Nanobody side chains at the surface of a bacterial DUF1540 protein

The site on this bacterial DUF1540 domain-containing protein posed a problem of mixed chemistry. It consisted mostly of loops, with leucine and aromatic side chains lying among acidic and basic ones, so a binder had to cover nonpolar surface while leaving the polar groups with partners or access to water. Nothing here was measured in an experiment; all structures and binding effects were computational predictions.

Target sequence: MAMKIPHVLDCKVKSCSYNKDATCHTMAITIGQGSDPMCDTFTHLPICGGVKEAKTFVGACKMSDCSHNKNLECSAEGVHVAMKHNQPDCLTFLKR

Starting nanobody: QVQLQESGGGLVQAGGSLRLSCAASEHIDSFFALGWFRQAPGKEREFVAAITSYGGRTYYADSVKGRFTISRDNAKRTQYLQMSSLKPEDTAVYYCAALKGYGYLDDPDDYDYWGQGTQVTVSS

Residues are numbered sequentially along each chain, without an antibody numbering scheme. In the starting model, the nanobody's CDR2 lay against target Leu9, Asp10, Glu77 and His80, while CDR3 reached across to target Lys12, Lys84, Asp89 and Leu91. Every swap was in the binder, and each mutant was built on and compared with the incumbent, the best design up to that point.

The first mutant combined R57Y in CDR2 with Y104N in CDR3 and ranked far lower than the starting design. Binder Arg57 had touched target Leu9 and formed a salt bridge with Glu77. Binder Tyr104 had rested against target Pro37, Lys84, Asp89, Leu91 and Phe93, with a hydrogen bond to Asp89. Asparagine can donate hydrogen bonds but lacks tyrosine's reach and broad ring. The mutant could not be placed reliably on the target, and the two effects could not be separated.

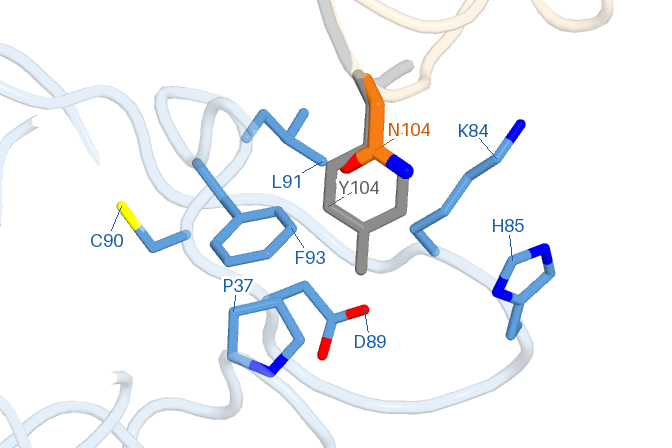
Y104N laid onto the earlier design's pose near target Pro37, Lys84, Asp89 and Leu91, with the old side chain gray, the new one orange and target residues blue. Here and below, any dashes link polar atoms that lie close in one sampled model; some don't hold up in repeat predictions, and the text doesn't count them.

Y54L with Y104F scored far below the incumbent. In CDR2, binder Tyr54 had covered target Leu9 and Asp10, and leucine replaced its flat ring with a branched aliphatic group. Phenylalanine kept the ring at 104 but had no hydroxyl to offer target Asp89. No dependable pose emerged to show which change mattered more.

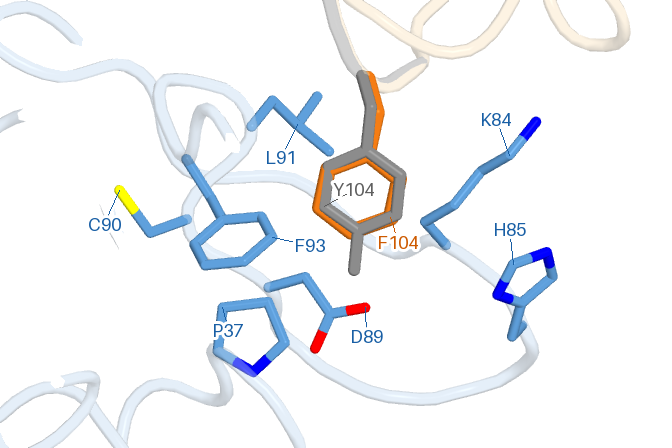
Y104F with target Pro37, Lys84, Asp89, Leu91 and Phe93.

R57N alone ranked about level with the incumbent, which stayed in place. Binder Asn57 still touched target Leu9 but gave up the salt bridge to Glu77. That ion pair apparently contributed little, as is common when water competes for both charges.

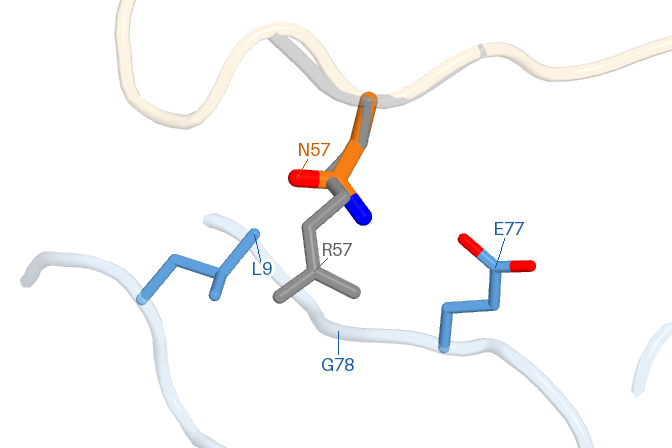
R57N beside target Leu9, Glu77 and Gly78.

With R57P, predicted affinity was essentially unchanged, and the swap was not kept. The proline ring lay against target Leu9 and Glu77 without a salt bridge, while binder Tyr59 stopped packing against target His80. Position 57 thus seemed to need neither a positive charge nor a long side chain.

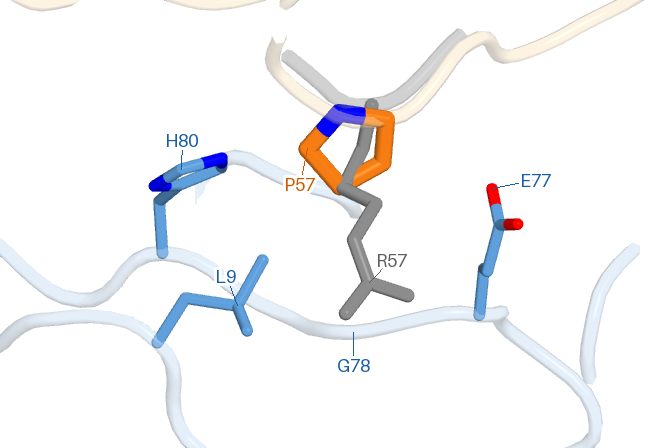
R57P among target Leu9, Glu77, Gly78 and His80.

Pairing Y59S with D106Q put the mutant far behind in the prediction. Binder Tyr59 in CDR2 had hydrogen-bonded to target His80 and the Gly78 backbone, and had packed against His80 and Thr92. Binder Asp106 in CDR3 had touched target Leu94 and hydrogen-bonded to the Lys95 backbone. Serine was probably too short to replace the tyrosine, but glutamine could also have contributed, and the binding mode was left uncertain.

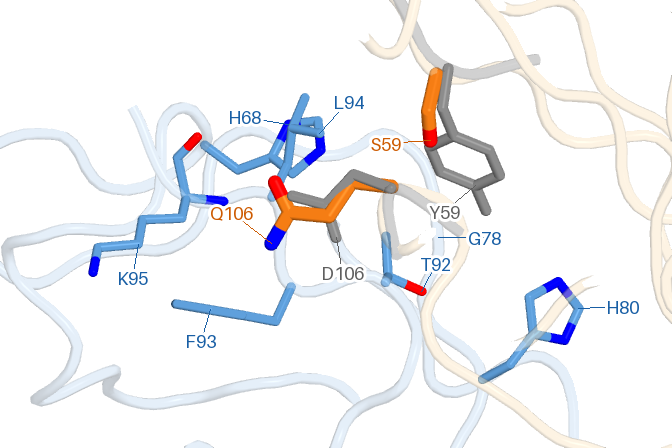
Y59S and D106Q with target Gly78, His80, Thr92, Leu94 and Lys95.

G103M and D106Y, both in CDR3, together ranked far lower than the incumbent. Binder Gly103 had only grazed target Lys84 and Leu91, and Asp106 had sat next to target Leu94. Both swaps added bulk, which may have crowded the loop, though there was no trustworthy pose in which to check.

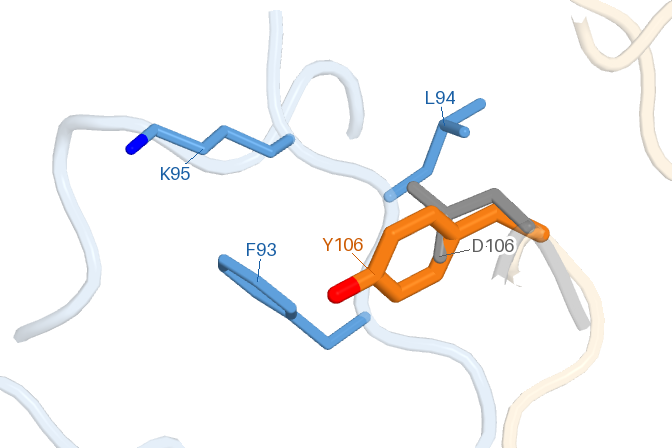
D106Y near target Phe93, Leu94 and Lys95.

Predicted affinity was much lower for Y104I combined with L105H. Isoleucine removed the ring and the hydroxyl with which binder Tyr104 had engaged target Asp89 and its neighbours. Histidine put a polar ring where binder Leu105 had lightly brushed target Leu91, Thr92 and Leu94. Either could have disturbed this part of CDR3, and the model found no convincing arrangement.

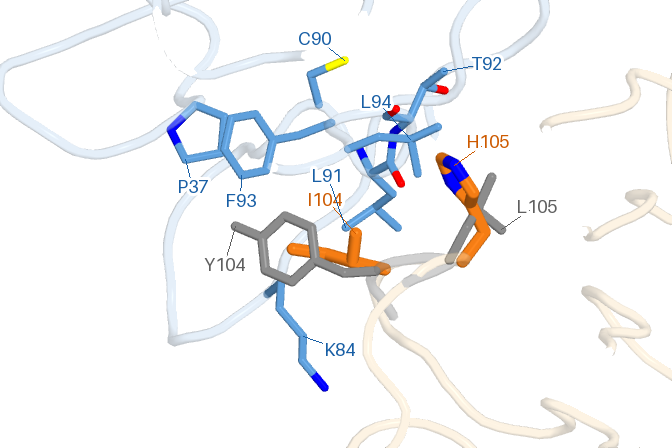
Y104I and L105H laid onto the earlier design's pose near target Lys84, Leu91, Thr92 and Leu94.

Y104F by itself scored below the incumbent. Removing just the hydroxyl was enough to leave the pose in doubt, which suggested that the hydrogen bond to target Asp89 helped to anchor CDR3. The drop was smaller than when Y54L had accompanied it, so that swap had probably carried a cost of its own.

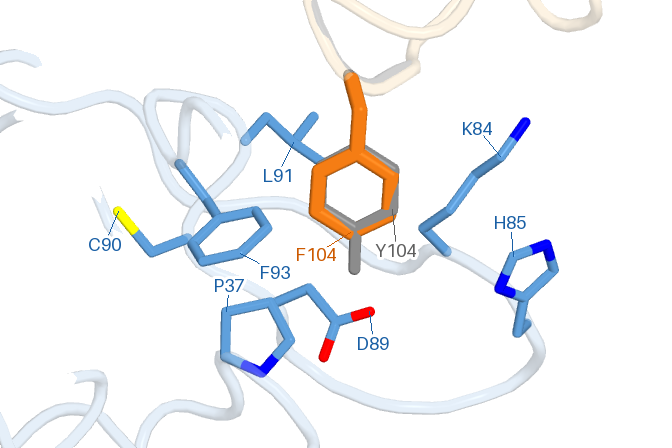
Y104F beside target Lys84, His85, Asp89 and Leu91.

The single swap D106G came out far ahead in the prediction and became the incumbent. Binder Gly106 only skimmed target Phe93 and Leu94, giving up the aspartate's packing and its hydrogen bond to the Lys95 backbone. Binder Tyr104 also lost contact with target Phe93. In exchange, binder Leu105 gained a backbone-to-backbone hydrogen bond with target Leu91. Glycine's small size and conformational freedom plausibly let CDR3 settle against the target's main chain, something glutamine and tyrosine would not have offered. Removing a charge beside nonpolar Leu94 may also have helped.

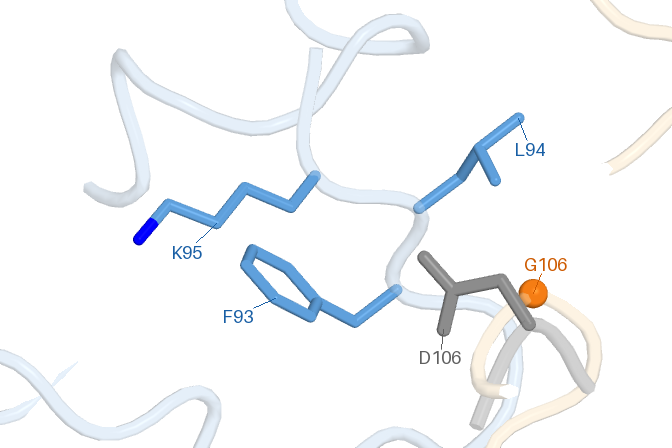
D106G next to target Phe93, Leu94 and Lys95.

On the Gly106 background, Y102W with G103W ranked far lower. Binder Tyr102 in CDR3 had lain against target Lys12, Ala82 and Leu91, with Gly103 just reaching Lys84 and Leu91. Adjacent indole rings may have needed more room than this surface allowed, but the prediction gave no firm placement.

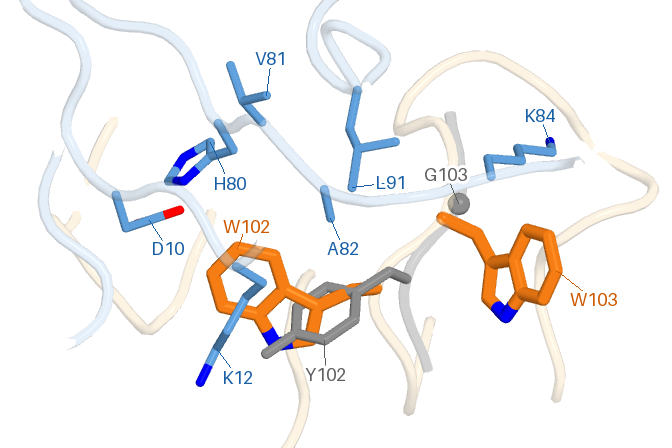
Y102W and G103W with target Lys12, Ala82, Lys84 and Leu91.

The mutant carrying Y54K and G103I fell far below the incumbent in score. Lysine could in principle have paired with target Asp10, but it sacrificed the ring that had covered Leu9 and Asp10. Isoleucine put a branched side chain where binder Gly103 had passed close to target Leu91. Without a reliable pose, neither swap could be singled out.

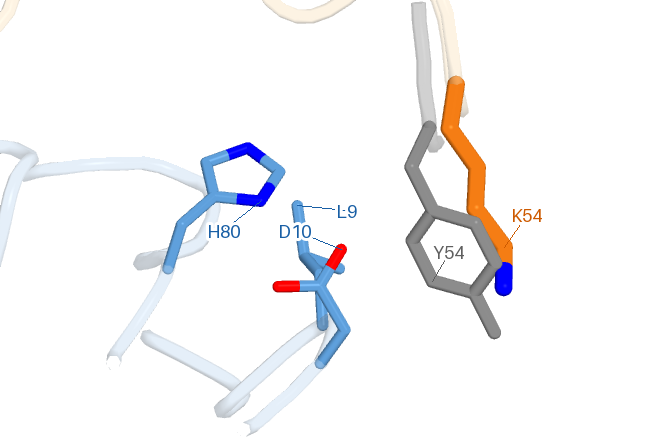
Y54K near target Leu9, Asp10 and His80.

T52L, a lone swap in CDR2, gave a much lower predicted affinity. Binder Thr52 had both packed against target His80 and hydrogen-bonded to it. Leucine is larger and has no hydroxyl, and the mutant had no well-defined pose. The likely reading was that His80 suited a small polar neighbour, although size and hydrogen bonding were not tested separately.

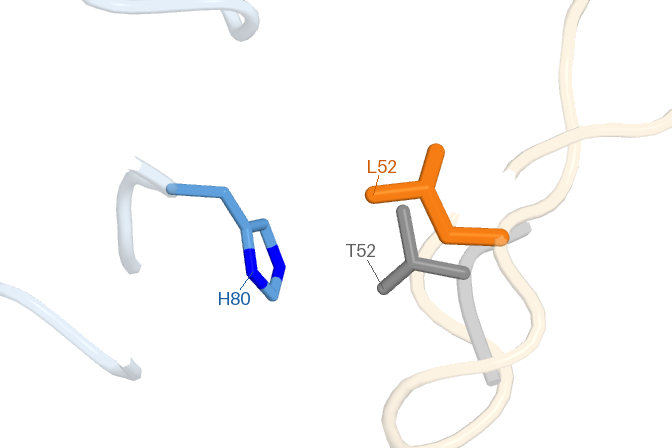
T52L beside target His80.

Y54F together with G103I came out far behind in the prediction. Phenylalanine preserved the ring that had faced target Leu9 and Asp10, yet the complex again could not be modelled with confidence. Since both a conservative and a drastic swap at 54 had fared badly alongside Ile103, suspicion fell on the isoleucine, though it was never tried alone.

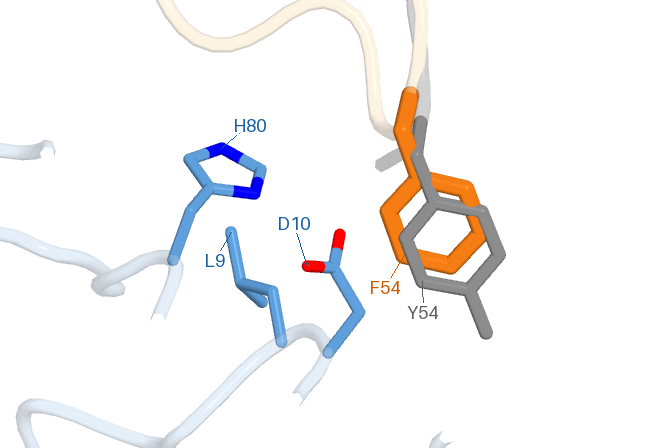
Y54F with target Leu9, Asp10 and His80.

Combining G103I with Y104K scored far below the incumbent. In that incumbent, binder Tyr104 lay against target Pro37, Lys84, His85, Asp89 and Leu91 and retained its hydrogen bond to Asp89. Lysine might have paired with Asp89, but it brought a positive charge near target Lys84 and had no ring. The pose was unresolved, and Ile103 again confounded the result.

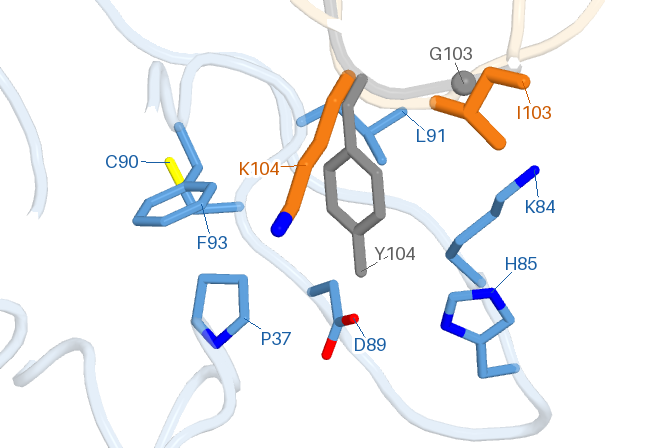
Y104K and G103I laid onto the earlier design's pose near target Lys84, His85, Asp89 and Leu91.

Y102D with L105Y ranked lower than the incumbent. Binder Asp102 kept the tyrosine's contacts with target Lys12, Ala82 and Leu91 and added a salt bridge to Lys12. Binder Tyr105 hydrogen-bonded to target His68 and the Thr92 backbone and packed against Thr92 and Leu94, but the main-chain bond to Leu91 disappeared. Binder Tyr54, Tyr59 and Tyr104 picked up contacts with target His80, His68 and Phe93, respectively. However, binder Thr52 lost hold of target His80, and Tyr59 lost its bond to the Gly78 backbone. The larger residue at 105 may have shifted the nanobody, trading anchoring bonds for less useful ones.

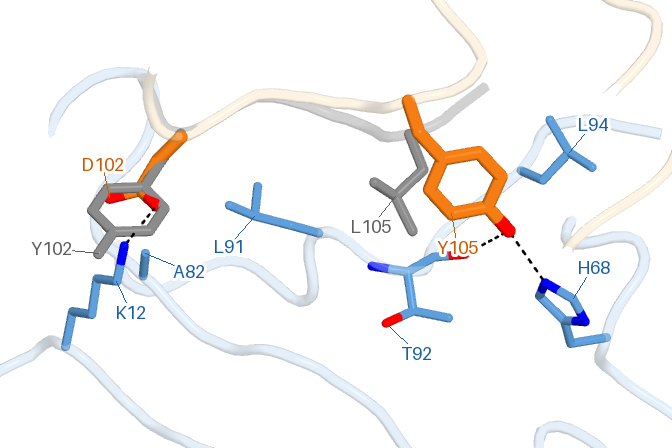
Y102D and L105Y among target Lys12, His68, Leu91, Thr92 and Leu94.

R57P with Y102D scored above the incumbent, and both swaps were carried forward. Binder Asp102 again formed a salt bridge with target Lys12 while staying against Ala82 and Leu91. Arg57 had by then been touching only target Leu9, whereas Pro57 reached Glu77 too, and the backbone of binder Thr58 gained a hydrogen bond to Glu77. Binder Tyr54 lost target Leu9, and Tyr59 lost both its packing and its hydrogen bond with His80. Proline's earlier neutrality pointed toward the new charge pair as the benefit, but that test had used a different background, so neither swap could take sole credit.

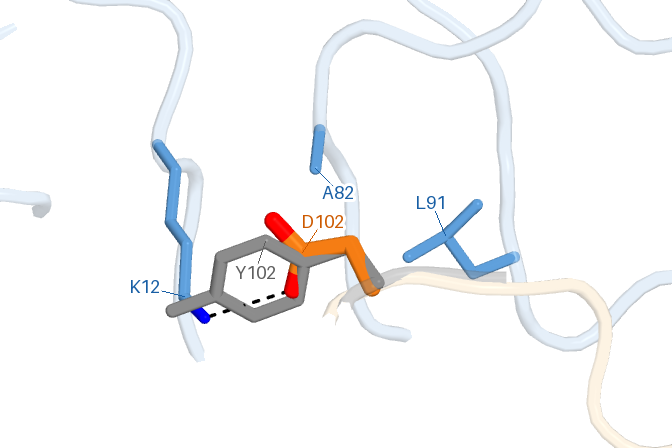
Y102D with target Lys12, Ala82 and Leu91.

G56D in CDR2 with L105V in CDR3 gave a higher predicted affinity, and this mutant became the incumbent. Neither glycine nor aspartate at 56 made a steady contact with the target. Binder Val105 kept the backbone bond to target Leu91 but no longer packed against Thr92. Binder Thr58 added a further hydrogen bond to target Glu77, Tyr59 gained contact with His68, and Tyr104 lost Pro37. Valine's preference for an extended backbone may have suited the pairing with Leu91, but the contacts did not clearly explain the gain or apportion it between the swaps.

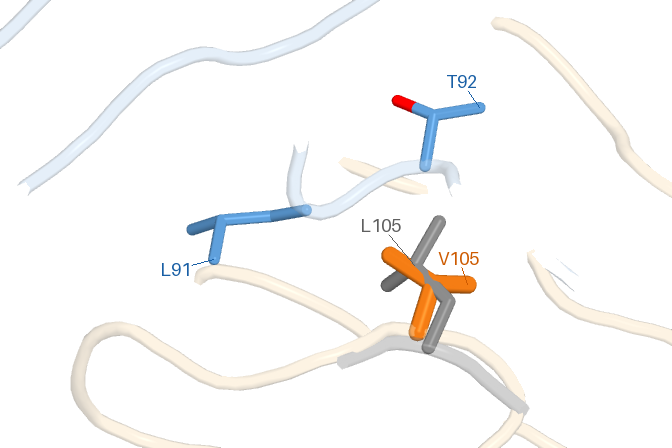
L105V beside target Leu91 and Thr92.

That mutant was the best design overall. It carried G56D, R57P, Y102D, L105V and D106G, ranked far higher than the starting nanobody, and had a confidently predicted interface.

Final nanobody: QVQLQESGGGLVQAGGSLRLSCAASEHIDSFFALGWFRQAPGKEREFVAAITSYGDPTYYADSVKGRFTISRDNAKRTQYLQMSSLKPEDTAVYYCAALKGDGYVGDPDDYDYWGQGTQVTVSS

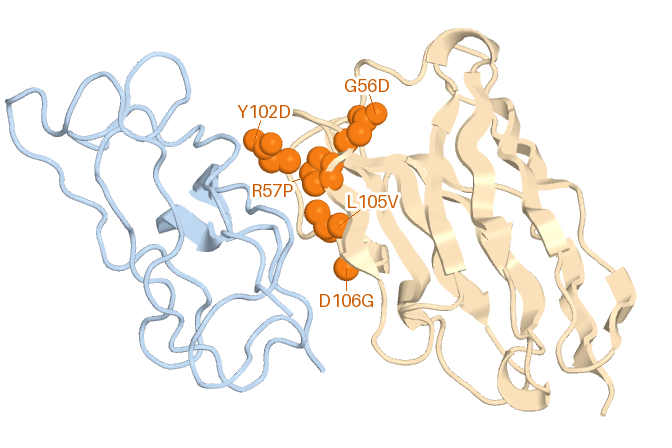
The whole final complex, with the target pale blue, the binder pale orange and side chains that differ from the start shown as orange spheres.

For this target, the predictions favored a CDR3 with tyrosine at 104 to bond with target Asp89, glycine at 106, and a modest aliphatic residue at 105 whose backbone paired with target Leu91. Aspartate at 102 opposite target Lys12 was favored in combination with proline at 57. In CDR2, they favored small, polar Thr52 against target His80, while position 57 tolerated asparagine or proline and Thr58 bonded to target Glu77. Binder Phe32 against target His80 and Leu91, Phe47 against Leu94, and Asp110 paired with Lys84 persisted throughout but were never varied.

The clearest things to avoid were removing the hydroxyl at 104 and putting leucine at 52. On the weaker evidence of paired swaps, the predictions also favored keeping Tyr54, Tyr59 and Gly103, and avoiding large rings at 105 and 106.